# Tuning a minibinder against an Actinomadura carrier domain

The target is a carrier domain-containing protein from Actinomadura.

Target sequence: MKLFRGRDTRGRVLSLLAKSQPGLSASGLRGDQRLQEDLGLDSLSVVAVAVRLHEELGVDLAALAERAPSVVTVDDLVKTVESLTDGAE

Starting minibinder: SRFYRRVAFGIKLASKVIGNGGTGEEALEVAKEFLEAAPALDTDEELEAKAEELKDEFVPAFNN

Predicted starting complex, target first:
């Protein structure tokens, strides 16, 4: 069973980010790290992470696209995903 | 920044591909084409026009 009932959204987002680039690990990621400048993600890698978030967590991609210009750091992404996957807050 | 603006349009395009019946893999292929063109585009209008062009060119395999 590849679906989890757990609600560790942060951990799942960090795992997906770590998979986006060799040399990243979820345990090494910090919330204040910037996706491009500190983690070195290129634009396609960030879009790929977004698609994976949709596939794994059900994130609404149109809503995520609206938020994307304000998503700079790991914590920005985590908070945005939490908002979109919780749906009800 | 121009990086996150382009990401925003790329995600929006991927969303449209999936909404038209595409897979995540197909969405990423279309987004890749957009992102390869995006460095030559400076305004939001140019970026939106390119994204709409690529969305309109996408046809799911079973939707001829």
């Amino acid at each position: 069973m590849k679906l989890f009932r757990g609600r560790d959204t942060r951990g799942r987002v960090l795992s997906l980010l770590a998979k986006s680039q060799p040399g990243l690990s979820a345990s090494g990621l910090r919330g204040d790290q910037r996706l491009q400048e500190d983690l070195g993600l290129d634009s396609l890698s960030v879009v790929a992470v977004a698609v994976r978030l949709h596939e794994e967590l059900g994130v609404d991609l149109a809503a995520l696209a609206e938020r994307a210009p304000s998503v700079v750091t790991v914590d920005d992404l985590v908070k945005t995903v939490e908002s979109l996957t919780d749906g009800a807050e | 920044s121009r990086f996150y603006r382009r990401v925003a349009f790329g995600i929006k395009l991927a969303s449209k591909v999936i909404g038209n019946g595409g897979t995540g893999e197909e969405a990423l292929e279309v987004a890749k084409e957009f992102l390869e063109a995006a460095p030559a585009l400076d305004t939001d209008e140019e970026l939106e026009a390119k994204a709409e062009e690529l969305k309109d060119e996408f046809v799911p395999a079973f939707n001829n």

All structures and binding changes here are a computer model's predictions, not measurements.

## Y4->W + R6->N

The first candidate alters the binder's first helix. Y4 rests against the target's V72 and hydrogen-bonds to the backbone of Q36 and V72, while R6 has no lasting contact.

The result is a predicted gain, and this candidate becomes the running best. W4 gives up the hydrogen bonds and lies against the target's L35 and V71, while N6 stays off the interface. The larger ring may bury more nonpolar surface, though neither mutation is tested alone.

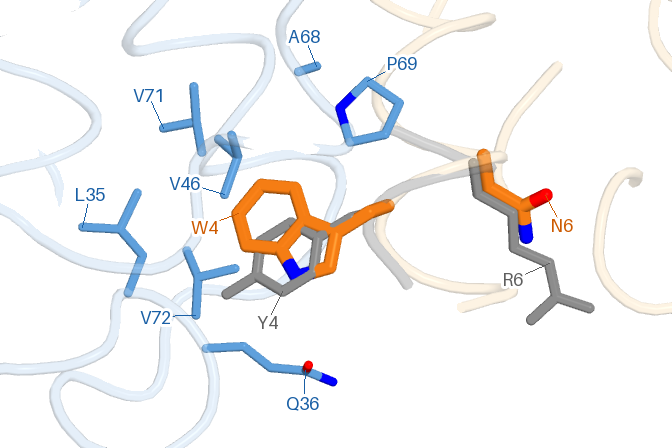
Y4->W + R6->N near target L35, Q36, V71 and V72, with old side chains in gray, new ones in orange and target residues in blue. Throughout, dashed lines are the polar contacts of just the one model drawn; only those that persist from model to model count as bonds in the text.

## K32->R + A40->S + P60->E

K32, in the binder's second helix, leans on the target's L44. Neither A40 in that helix nor P60 in the third touches the target consistently.

This set is predicted to be beneficial and joins W4 and N6 in the running best. R32 still meets L44, and S40 and E60 form no regular contact. The contacts therefore do not explain the gain, or reveal which mutation supplies it.

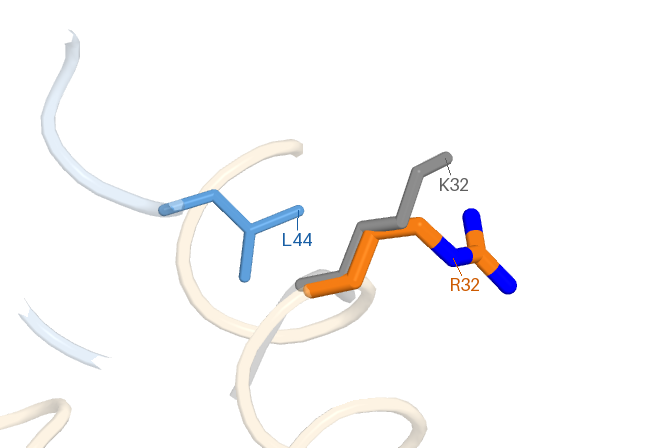
K32->R beside target L44.

## A8->F + I11->V

In the first helix, the binder's A8 touches target P69, and I11 sits among target V47, A50, L61 and A65.

A predicted loss follows, so the running best stands. F8 contacts the target's A65 and E66 instead of P69, while V11 keeps isoleucine's partners. Valine, one carbon smaller, may fill this hydrophobic patch less fully, or the phenyl ring may be too bulky for position 8.

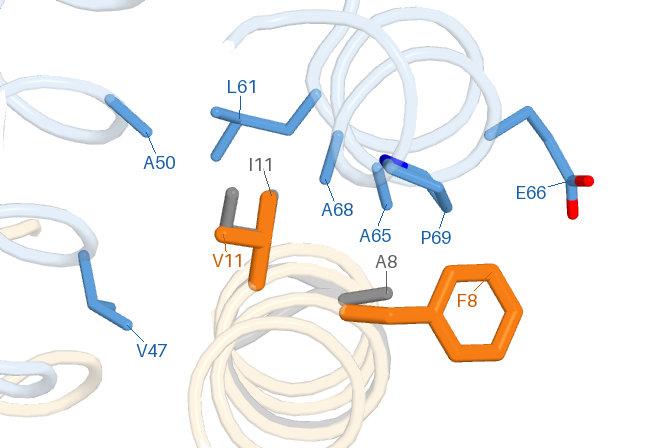
A8->F + I11->V with target V47, A50, L61, A65, E66 and P69.

## F3->T + W4->F + S15->F

F3, near the start of the binder, lies across target Q36, D42, S43 and V46. In the running best, W4 touches target L35, V46 and V71, and S15 meets target L61.

The predicted loss is large. T3 only grazes Q36 and S43, and F4 trades the tryptophan's partners for Q36. F15 adds target A62, but the binder's L28 loses target V51. Shrinking two neighboring aromatics probably strips away packing, and the new bulk at 15 may also shift the binder.

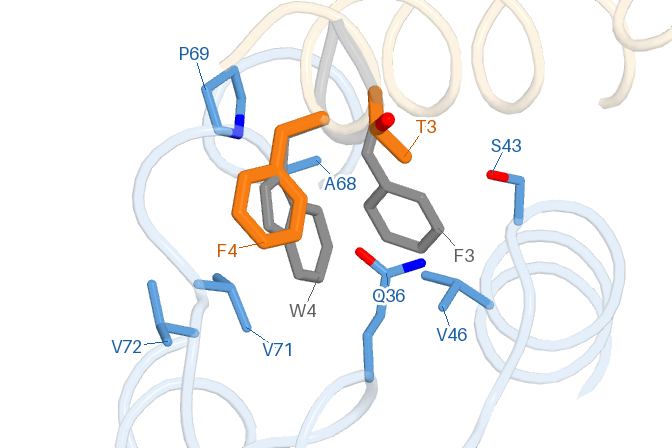
F3->T + W4->F with target Q36, S43, V46 and V71.

## V7->Y + K12->S + I18->V

The binder's V7 nestles against target S43 and V46. Further along the first helix, K12 brushes target A65, and I18 brushes V51, H54 and L61.

Together these mutations are predicted to be strongly deleterious. Y7 keeps V46 but exchanges S43 for A68, S12 still skims A65, and V18 slips off V51. The binder's W4 picks up target V72 as F3 loses V46. A plausible reading is that tyrosine crowds a space suited to a compact side chain.

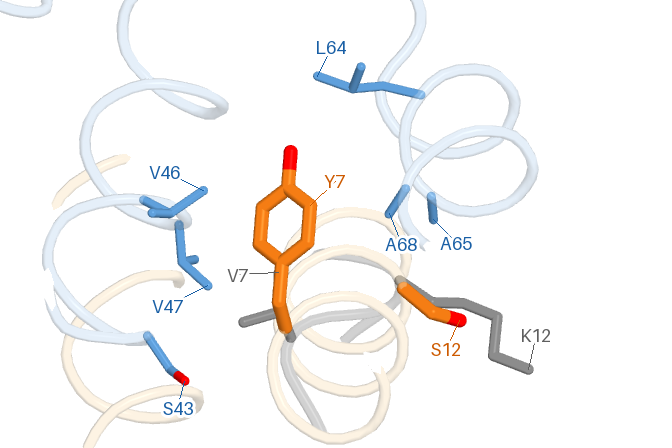
V7->Y + K12->S with target S43, V46, A65 and A68.

## V7->L + R32->A

Here one mutation falls in each contacting helix: V7 touches the target's S43 and V46, and R32 its L44.

The pair brings a predicted loss. L7 and A32 retain those partners, yet the binder's F3 again loses target V46 while W4 gains V72. Seeing this shift with both tyrosine and leucine suggests that a larger residue at 7 displaces F3. Alanine's smaller surface against L44 could also contribute.

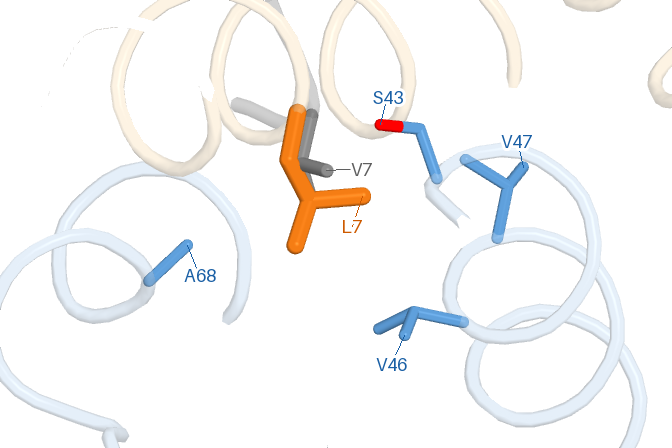
V7->L with target S43, V46, V47 and A68.

## F3->Y + W4->L

This candidate changes the binder's adjacent aromatics: F3, which covers target Q36, D42, S43 and V46, and W4, which meets target L35, V46 and V71.

The combination is predicted to be neutral and is not carried forward. Y3 holds Q36, D42 and S43, drops V46, and hydrogen-bonds to the backbone of target L41. L4 moves to target P69. Keeping a six-membered ring at 3 seems to preserve most of its fit, and the new bond may offset packing lost at 4.

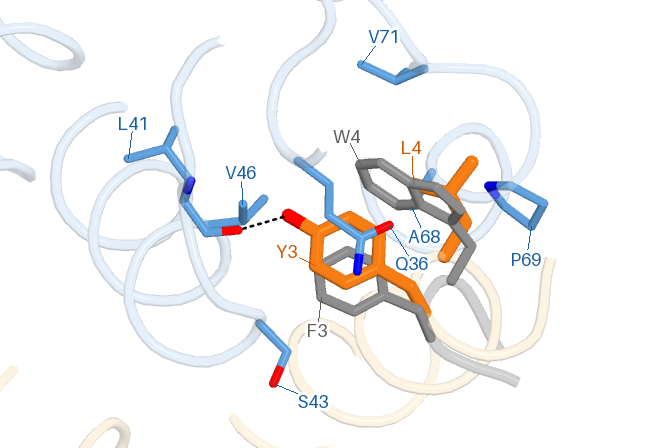
F3->Y + W4->L with target Q36, L41, S43, V46 and P69.

## F3->H + L35->T

Besides F3 on its Q36, D42, S43 and V46 patch of the target, this candidate alters the binder's own L35, a second-helix residue resting on target S43 and L44.

These mutations are predicted to be deleterious. H3 touches Q36, D42 and S43 and hydrogen-bonds to Q36 and S43, but misses V46. T35 keeps leucine's partners. Both side chains are smaller and more polar, so the added hydrogen bonds may not repay the lost hydrophobic burial.

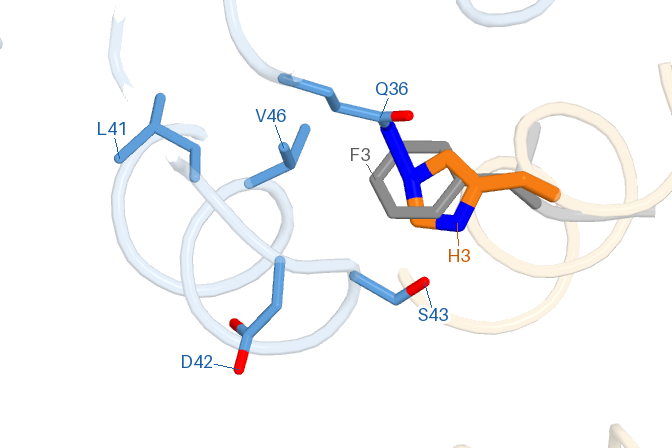
F3->H with target Q36, D42, S43 and V46.

## F3->I + L35->I

The same binder positions now both take isoleucine, replacing the ring that spans target Q36, D42, S43 and V46 and the leucine against S43 and L44.

A large predicted loss results. I3 reaches only Q36 and S43, while I35 keeps the same neighbors. Hydrophobicity alone appears insufficient: isoleucine branches close to the backbone and reproduces neither a flat ring nor the shape of leucine.

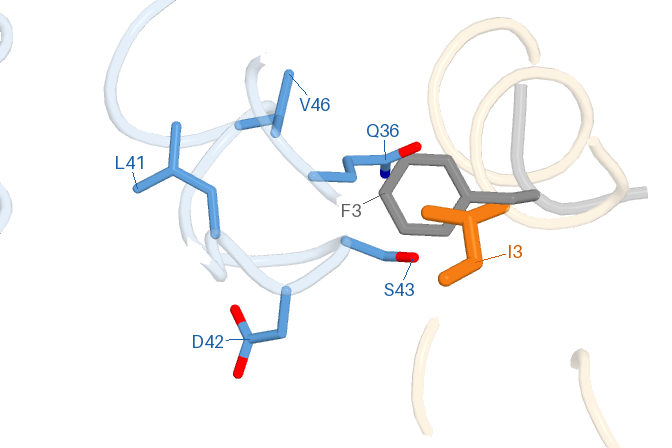
F3->I with target Q36, D42, S43 and V46.

## F3->Q + A31->K

A31, in the binder's second helix, makes only glancing contact with target V47. It changes together with F3, the ring over target Q36, D42, S43 and V46.

The candidate is predicted to be strongly deleterious, and the model cannot place it on the target reliably. No new contacts can be trusted. Losing the ring while putting a long, charged lysine near V47 might disrupt docking, but that is conjecture.

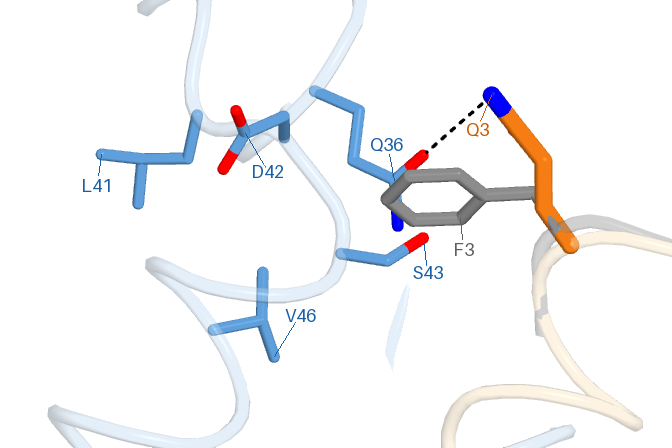
F3->Q with target Q36, D42, S43 and V46.

## R32->L + L35->V

These binder residues, a helical turn apart, both touch the target's L44, and L35 also meets S43.

The outcome is a predicted loss. L32 maintains contact with L44, but V35 only skims S43 and L44. Elsewhere, the binder's W4 adds target V72. Valine is probably too short to fill position 35, and a more hydrophobic residue at 32 does not rescue the pair.

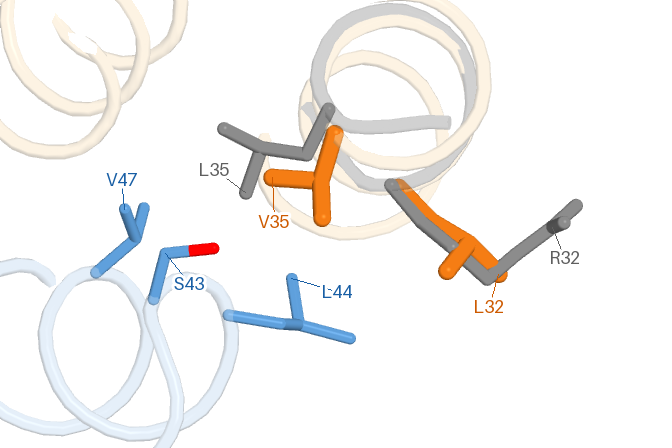
R32->L + L35->V with target S43, L44 and V47.

## A14->G + L35->Y

The binder's A14, in the first helix, lightly touches target V47 and V51, while its L35 sits against S43 and L44.

This pairing is predicted to be deleterious. G14 has no persistent contact. Y35 keeps S43 and L44 and extends to V47, but the binder's F3 loses target V46. The bigger ring may nudge the interface out of place, and glycine may weaken the helix.

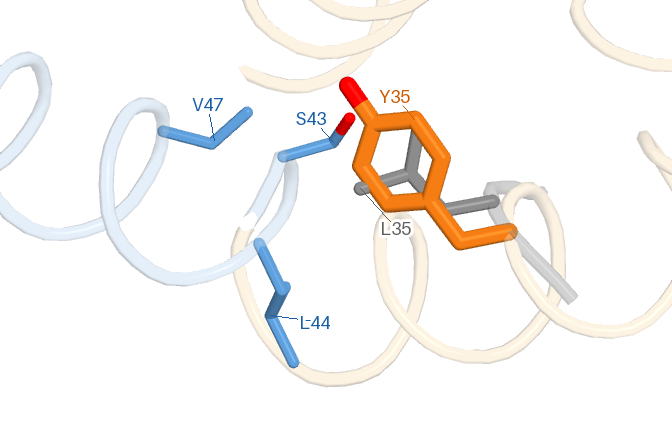
L35->Y with target S43, L44 and V47.

## F3->L + L28->G

L28, in the binder's second helix, lies against the nonpolar target residues V47, A48 and V51. At the other end of the interface, F3 covers target Q36, D42, S43 and V46.

The model returns a large predicted loss. L3 retains only Q36, and G28 leaves leucine's partners for a faint touch on target L44. Thinning the packing at both ends probably explains the size of the drop.

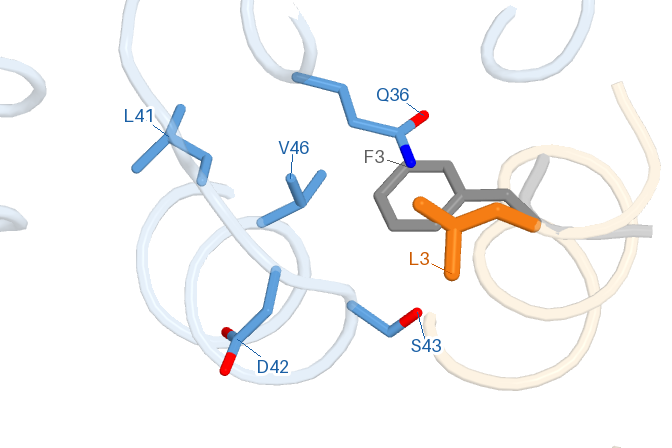
F3->L with target Q36, D42, S43 and V46.

## F3->N + L35->M

The binder's F3 and L35 share target S43 as a partner, with F3 also touching Q36, D42 and V46, and L35 touching L44.

Replacing them gives a predicted loss. N3 offers just a hydrogen bond to Q36, whereas M35 preserves leucine's contacts. The binder's W4 gains target V72 and loses target L35. The missing ring is the likelier cause, although methionine is not tested separately.

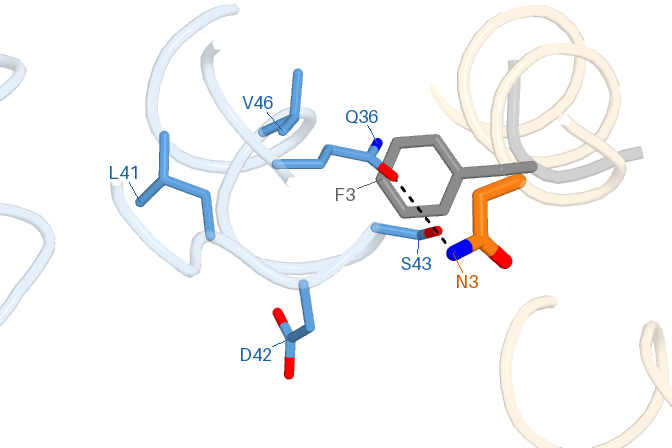
F3->N with target Q36, D42, S43 and V46.

## F3->E + I18->V + L28->Q

In the running best, F3 spans target Q36, D42, S43 and V46, I18 skims V51, H54 and L61, and L28 covers V47, A48 and V51.

The trio is predicted to be deleterious. E3 merely brushes S43, V18 loses V51, and Q28 keeps A48 and V51 but not V47. The binder's W4 also parts from target L35. Polar groups likely replace the nonpolar packing poorly, and glutamate may be repelled by the target's D42.

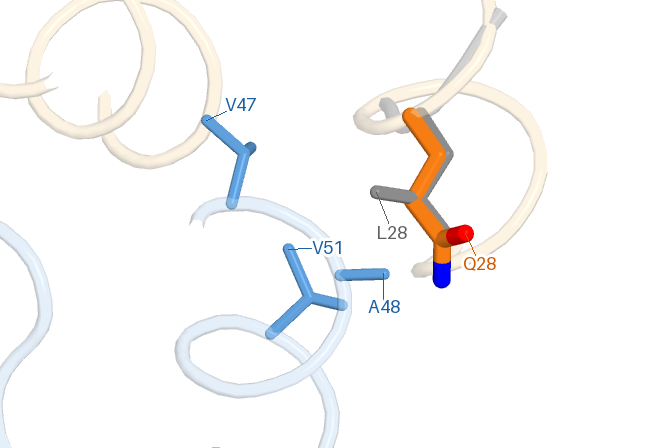
L28->Q with target V47, A48 and V51.

## I11->V + L35->V

Two binder residues each lose a carbon here: I11, surrounded by target V47, A50, L61 and A65, and L35, next to target S43 and L44.

The predicted effect is a loss. V11 keeps its partners, V35 holds only L44, and the binder's F3 gains target L41. Each valine has already appeared in another candidate with a predicted loss, which suggests, without isolating either, that these sites favor fuller side chains.

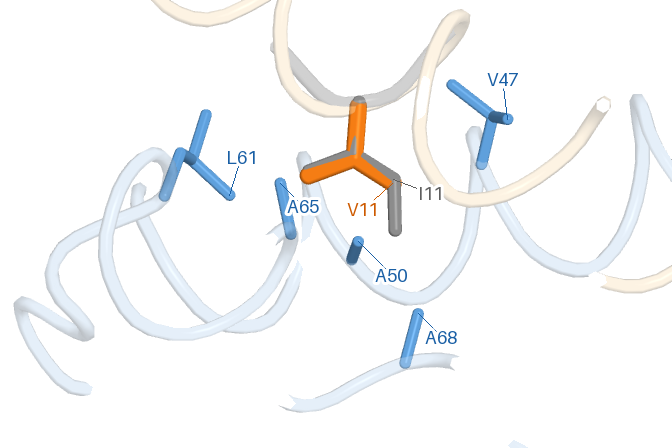
I11->V with target V47, A50, L61 and A65.

## W4->Y + A14->V

The binder's W4, against target L35, V46 and V71, reverts to its starting tyrosine. A14, in slight contact with target V47 and V51, becomes valine.

The change is predicted to be neutral, leaving the running best in place. Y4 recovers its contact with target V72 and its hydrogen bonds to the Q36 and V72 backbone, and adds one to E37. V14 settles against V51. Position 4 may be able to trade nonpolar packing for hydrogen bonds, or V14 may mask a cost.

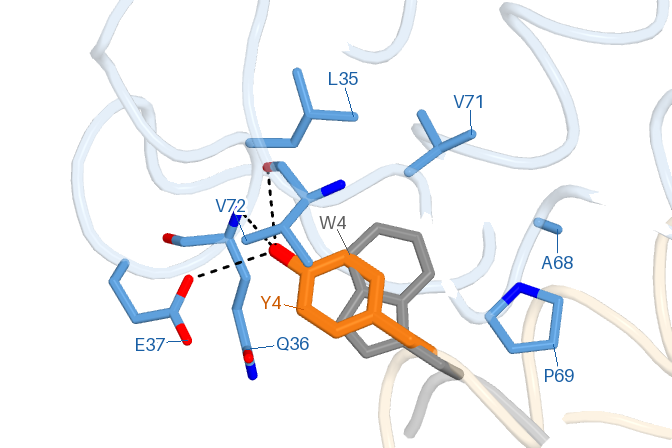
W4->Y with target L35, Q36, E37, V71 and V72.

## F3->E + L28->K

Charged residues replace the binder's F3, which lies on target Q36, D42, S43 and V46, and L28, which lies on V47, A48 and V51.

The swap yields a predicted loss. E3 hydrogen-bonds to Q36 and S43 but lacks the ring's packing. K28, like glutamine earlier, reaches A48 and V51 and misses V47. The binder's W4 adds target Q36 and V72. Once more, polar contacts seem unable to make up for lost hydrophobic cover.

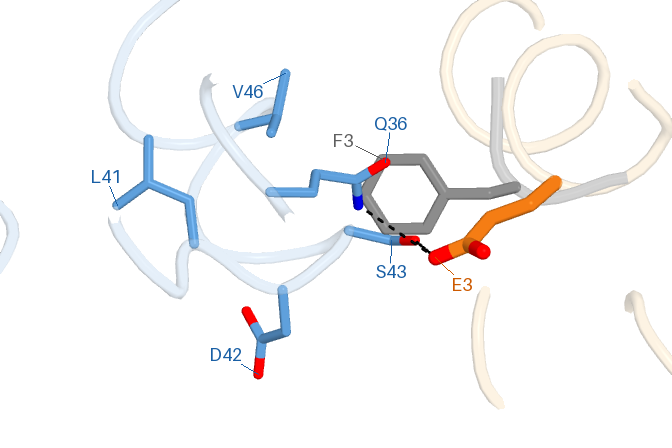
F3->E with target Q36, D42, S43 and V46.

## What this target wants from a binder

The best design overall carries Y4->W + R6->N + K32->R + A40->S + P60->E. It has a confidently modelled interface and is predicted to bind better than the starting design.

Best design: SRFWRNVAFGIKLASKVIGNGGTGEEALEVAREFLEAAPSLDTDEELEAKAEELKDEFVEAFNN

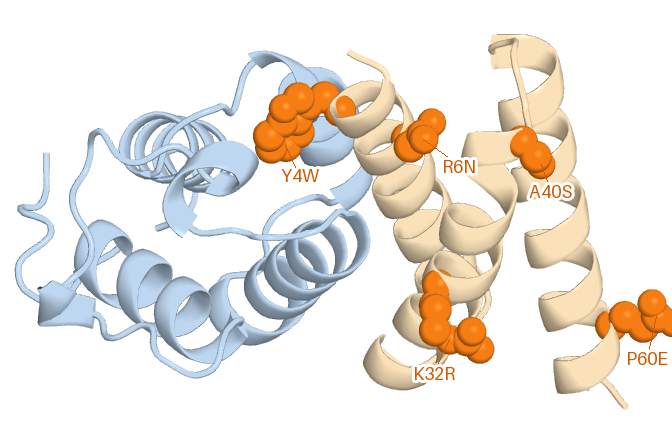
The whole final complex, with the target in pale blue, the binder in pale orange and side chains that differ from the start as orange spheres.

The predictions favor two helices that present well-fitted, mostly nonpolar side chains, though every candidate combines mutations, so single-position preferences are inferred. On the binder's first helix, position 3 favors phenylalanine, or possibly tyrosine, over target Q36, D42 and S43. Position 4 is more permissive: tryptophan meets target L35, V46 and V71, while tyrosine and leucine each appear in a neutral candidate. Compact V7 suits target S43 and V46, and I11 fills the patch of V47, A50, L61 and A65. Small A8 and S15 sit beside target P69 and L61.

On the second helix, the predictions favor L28 against target V47, A48 and V51, and L35 against S43 and L44, with R32 also resting on L44. They argue against aliphatic or small polar residues at 3, extra bulk at 7, glycine or polar residues at 28, and trimming 11 or 35. Above all, they favor preserving close nonpolar packing over giving it up for a new hydrogen bond.